Researcher: A methionine on the target, a PTS EIIB type-3 domain-containing protein from Anaerolineae, sits amid a cluster of our nanobody's side chains.

The target sequence is: MSMYKVLIVCQGGMSSSFVVNKIKAAFRDHNEEIEMHAYAAMELVDYIDEVETVLVAPNVTYMMDNIEATCKAHGMEPIVIPLDYYGQMDGEAIRKLIIDSKK

The starting nanobody is: QVQLQESGGGLVQAGGSLRLSCAASGSTDSLFLMGWYRQAPGKEREQVAGIVGYNNTWYADSVKGRFTISRDNDTVYLQMNSLKPEDTAVYYCAAVAYVPGVELGERDYWGQGTQVTVSS

How do they meet?

Modeller: All structures and outcomes here are computed, not measured in a laboratory. Numbering runs sequentially along each chain, without an antibody scheme. That methionine, Met14, touches binder Leu33, Tyr37, Ala94, Val96, Asp108 and Trp110. CDR2 lies against target Phe18, Lys22 and Met89, while CDR3 reaches target Pro58, Asn59 and Leu83.

Researcher: What do the binder substitutions L33G, L104Y and Y109F do together?

Modeller: The design ranks far worse. In CDR1, glycine gives up Leu33's packing against target Ser15 and Phe18 and only grazes Met14, which also loses binder Ala94 and Trp110. In CDR3, Tyr104 loses target Pro58, and Phe109 makes no lasting contact. Uncovering the methionine may be costly, but no substitution is isolated.

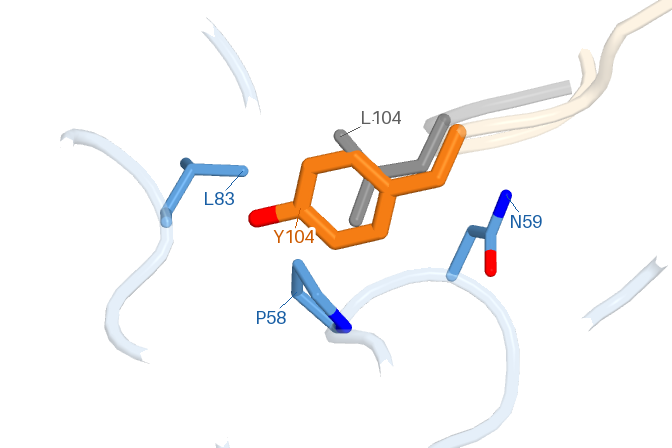
L104Y beside target Pro58, Asn59 and Leu83, with the old side chain gray, the new one orange and target residues blue. Only one of the repeated predictions is pictured each time, with dashes for its possible hydrogen bonds; the description keeps to bonds found in a majority of the models.

Researcher: And Y98W in CDR3?

Modeller: It ranks about level with the start, which stays the running best. The larger ring reaches target Leu83, where tyrosine has no stable contact, but that brings no evident benefit.

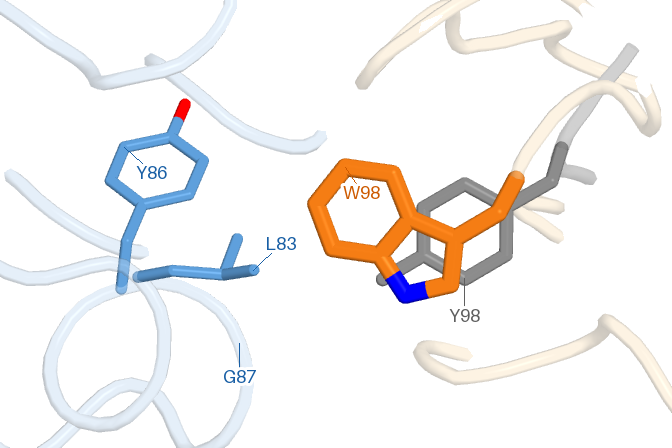
Y98W near target Leu83, Tyr86 and Gly87.

Researcher: What about F32Q, V52Y and G105L?

Modeller: That trial ranks worse. In CDR2, Tyr52 keeps valine's contacts with target Phe18 and Met89, adds Gln88 and hydrogen-bonds to the Gly87 backbone. However, binder Gln32 loses phenylalanine's contact with target Ser15, and binder Leu105 finds no partner. The lost CDR1 packing may outweigh the gains.

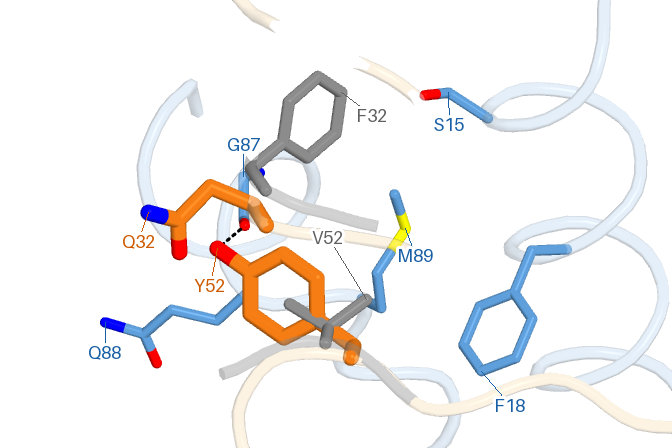
V52Y and F32Q with target Ser15, Phe18, Gly87, Gln88 and Met89.

Researcher: How do F32Y, N56Y and L104I fare?

Modeller: They rank far worse, with no reliable placement of the binder. Binder Asn56 originally hydrogen-bonds to target Lys22 and the backbone of Gln88 and Met89. A bulky tyrosine might not fit there, but the new contacts are unknown.

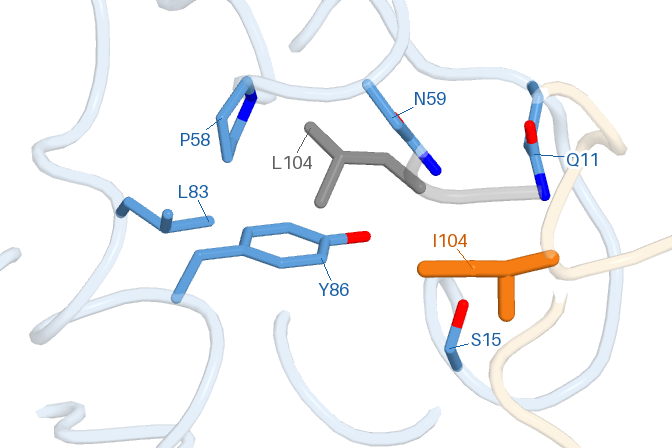
L104I laid onto the earlier design's pose, near target Pro58, Asn59 and Leu83.

Researcher: And N56H with W58E, both in CDR2?

Modeller: This also ranks far worse, and its pose is uncertain. Binder Trp58 normally lies across target Phe18, Asn21 and Lys22. Glutamate could in principle pair with the lysine, but lacks that broad aromatic surface. Either substitution could be responsible.

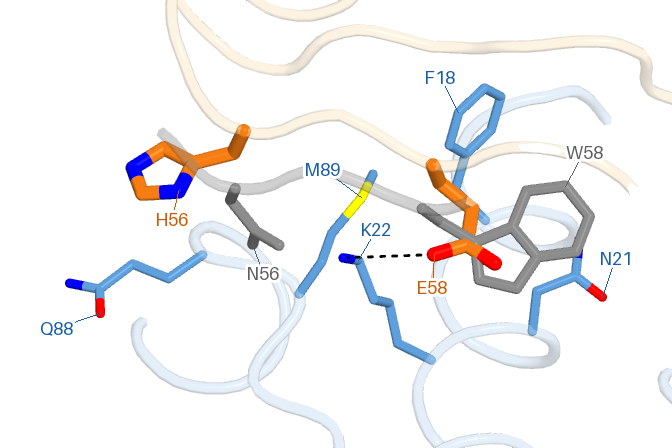
W58E and N56H with target Phe18, Asn21, Lys22, Gln88 and Met89.

Researcher: What comes of V52A and E103Y?

Modeller: The pair ranks better and becomes the running best. In CDR3, Tyr103 rests against target Tyr62, whereas glutamate has no steady partner. The smaller Ala52 trades target Phe18 for Gln88 and keeps Met89. Binder Phe32, Leu33 and Tyr37 gain target Gly87, Met89 and Phe18 respectively, although some contacts go, including binder Asn56's hydrogen bond to target Lys22. Either the aromatic pairing or the repacking could explain the improvement.

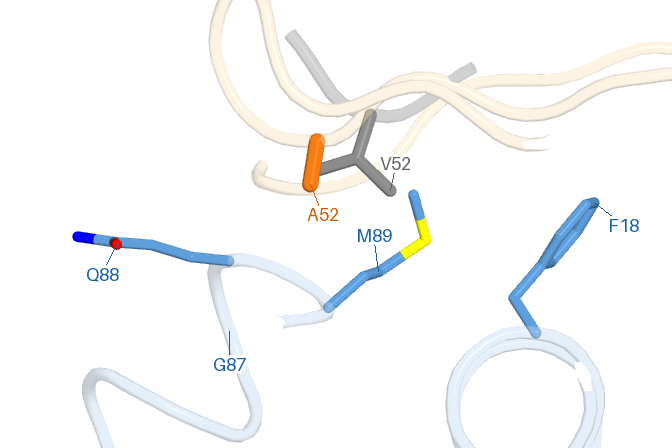
V52A among target Phe18, Gly87, Gly87's neighbour Gln88, and Met89.

Researcher: On that background, what does Y109M do?

Modeller: The ranking hardly moves, so Tyr109 stays. Both side chains merely brush target Met14 from CDR3, and losses elsewhere, including binder Gln47's hydrogen bond to target Ser17, carry no clear cost.

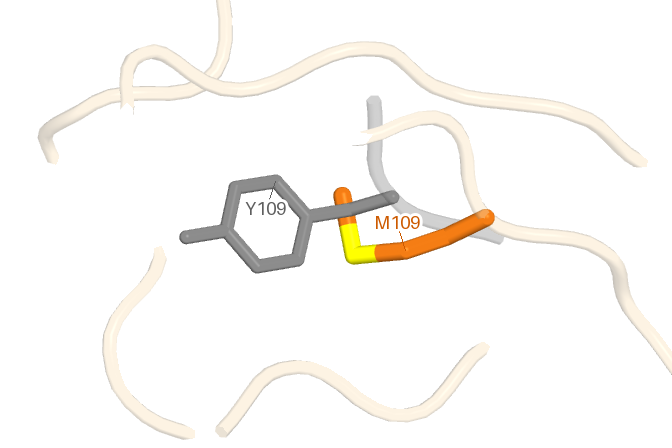
Y109M, with no target residue close enough to draw.

Researcher: What about A52N, V96T and L104I?

Modeller: Together they rank far worse. Binder Asn52 loses target Gln88, and Thr96 only skims target Met14 and Ser15, although Ile104 adds target Pro58. Placing a hydroxyl where valine meets the nonpolar methionine may hurt, but the effects cannot be separated.

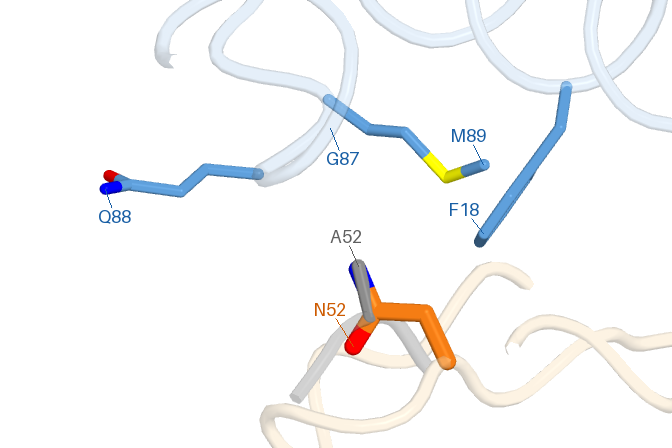
A52N beside target Phe18, Gly87, Gln88 and Met89.

Researcher: And L33V, Y98F and Y103D?

Modeller: That design ranks far worse too. The shorter Val33 loses target Ser15, Phe98 barely reaches target Leu83, which Tyr98 contacts in the running best, and Asp103 lets go of target Tyr62. Each substitution trims a side chain, so reduced packing is a plausible cause.

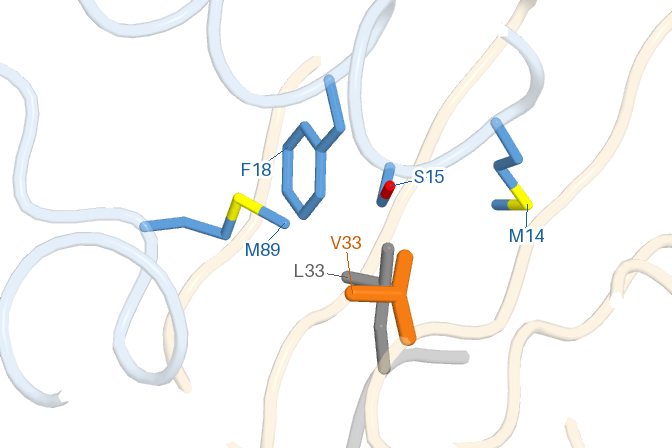
L33V with target Met14, Ser15, Phe18 and Met89.

Researcher: How does W58V do alone?

Modeller: It ranks far worse. Valine still touches target Phe18 and Asn21 but no longer Lys22, and contacts shift elsewhere, with binder Tyr37 leaving target Phe18. This suggests that the large ring is needed to span this helical surface, which also fits the glutamate trial.

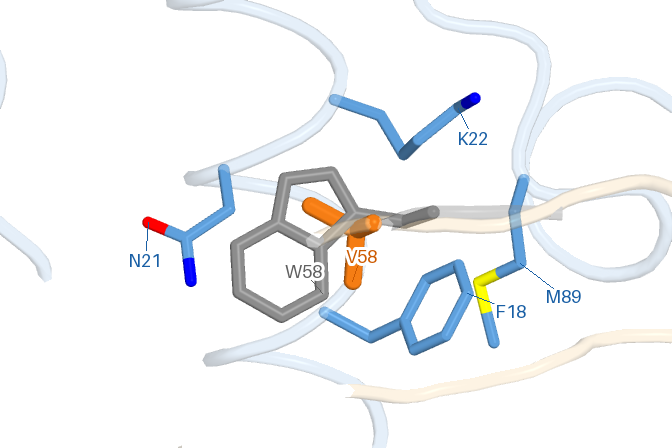
W58V against target Phe18, Asn21, Lys22 and Met89.

Researcher: What happens with G105R in CDR3?

Modeller: It ranks better and is carried forward. Neither glycine nor arginine touches the target consistently here, so the contacts do not explain the gain.

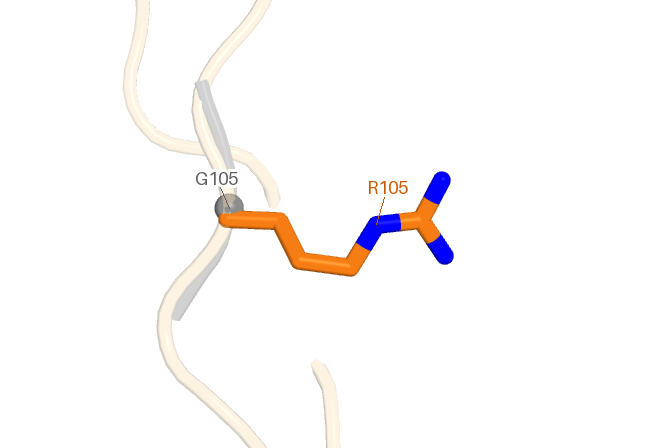
G105R, with no target residue near enough to show.

Researcher: Then N56Q, V96I and Y103I?

Modeller: They rank far worse, and no dependable pose emerges. In the running best, binder Asn56 hydrogen-bonds to the target's Gln88 backbone, Val96 meets target Met14, and Tyr103 covers target Thr61 and Tyr62. A longer amide, added bulk or the missing ring could each disturb that fit.

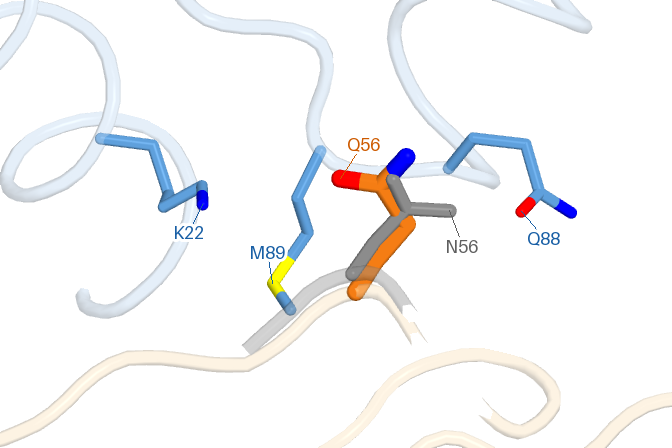
N56Q near target Lys22, Gln88 and Met89.

Researcher: What about D29S, V96A and Y98W?

Modeller: This combination ranks better and becomes the running best. Binder Ala96 still touches target Met14, Trp98 adds target Tyr86 to Leu83, and CDR1 position 29 remains without a steady contact. Target Met14 regains binder Leu33 but loses Trp110, while binder Glu106 gains hydrogen bonds to target Gln11 and the Met14 backbone. Since Y98W alone makes little difference in the starting design, any benefit from it probably depends on the other substitutions.

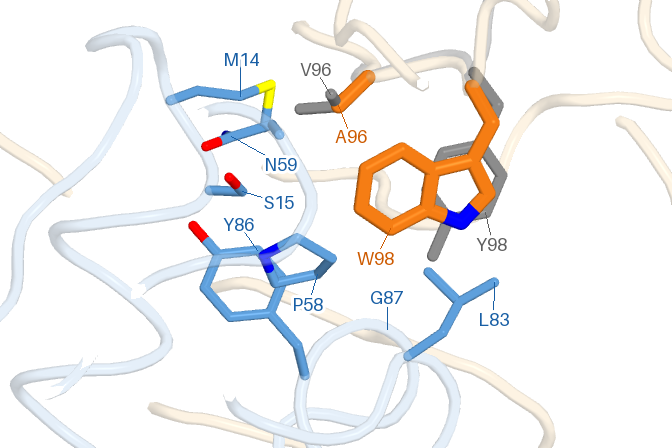
Y98W and V96A with target Met14, Ser15, Leu83 and Tyr86.

Researcher: And L33W?

Modeller: The result ranks far worse. Tryptophan keeps target Met14 and Phe18 but loses Ser15 and Met89, and the binder's framework residues Tyr37 and Gln47 lose contacts too. With glycine and valine also appearing in poorer designs, leucine seems the best-fitting size.

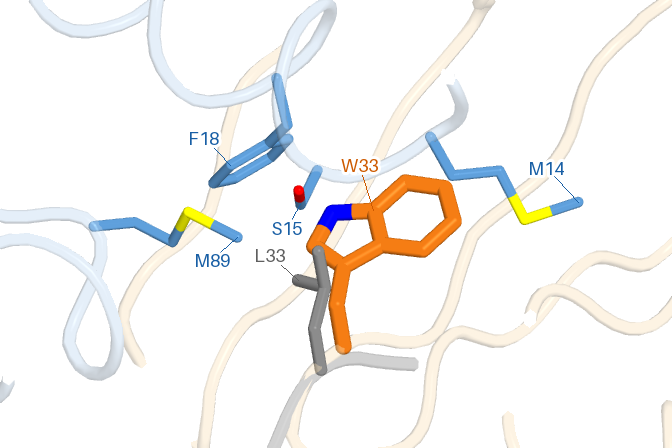
L33W among target Met14, Ser15, Phe18 and Met89.

Researcher: What does R105I change?

Modeller: It ranks about the same, so arginine stays. In the current running best, binder Arg105 hydrogen-bonds to target Gln11 and leans on Tyr62. Isoleucine keeps only the latter contact, suggesting that the hydrogen bond is dispensable.

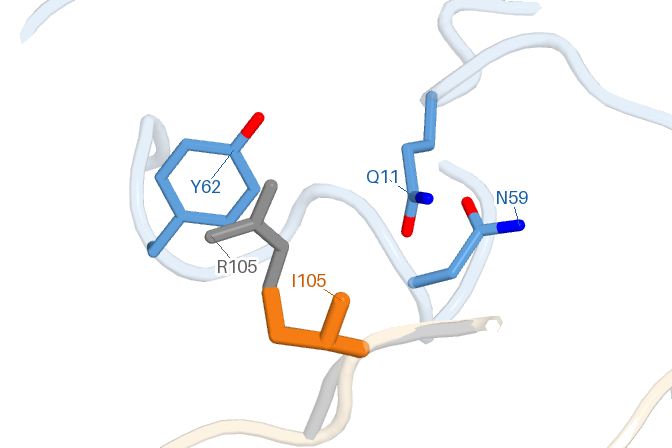
R105I near target Gln11, Asn59 and Tyr62.

Researcher: And R105H?

Modeller: Again the ranking is essentially unchanged, and arginine is kept. Histidine only grazes target Gln11 and Asn59, so neither of arginine's contacts appears essential.

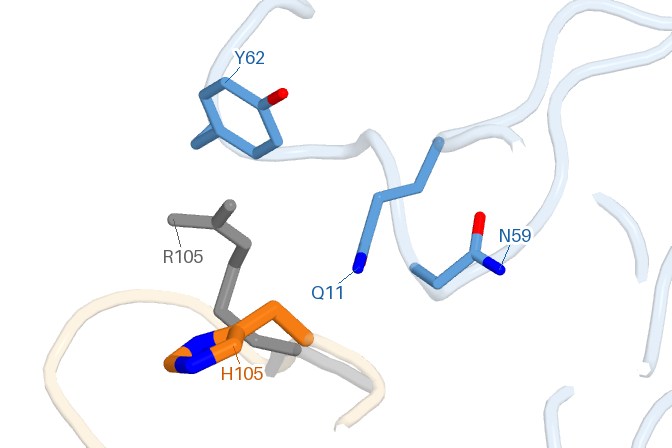
R105H near target Gln11, Asn59 and Tyr62.

Researcher: Which design is best overall?

Modeller: The one carrying D29S, V52A, V96A, Y98W, E103Y and G105R. It ranks far better than the start, and its interface is predicted with confidence.

Its sequence is: QVQLQESGGGLVQAGGSLRLSCAASGSTSSLFLMGWYRQAPGKEREQVAGIAGYNNTWYADSVKGRFTISRDNDTVYLQMNSLKPEDTAVYYCAAAAWVPGVYLRERDYWGQGTQVTVSS

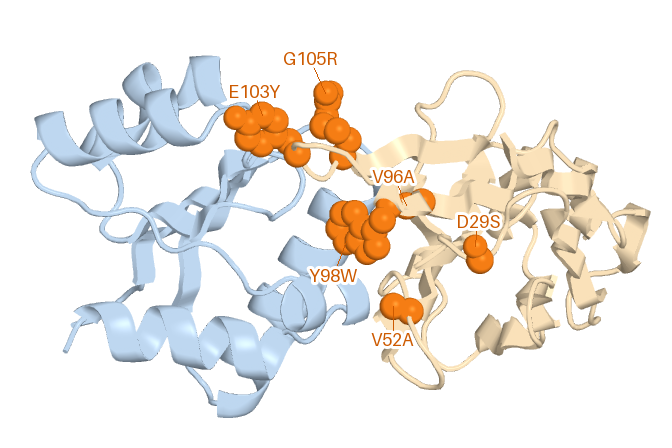
The final complex, with the target pale blue, the binder pale orange and side chains that differ from the start as orange spheres.

Researcher: What does this target want from a binder?

Modeller: The predictions favor closely fitted, largely nonpolar packing around target Met14, Phe18 and Met89. The clearest evidence supports a medium-sized leucine at binder position 33 and a broad tryptophan at 58. Small alanines at 52 and 96 are favored, as are aromatic rings at 98 and 103 facing the target's tyrosines, though only as parts of combinations. Binder Gln47, Asn56, Glu106 and Asp108 supply hydrogen bonds, while position 105 accepts arginine, isoleucine or histidine.

The predictions argue against enlarging binder Leu33 or shrinking Trp58. More tentatively, because those substitutions come in groups, they disfavor shrinking Leu33, replacing Phe32, Asn56 or Leu104, putting a polar or larger side chain at 96, and removing the ring at 103.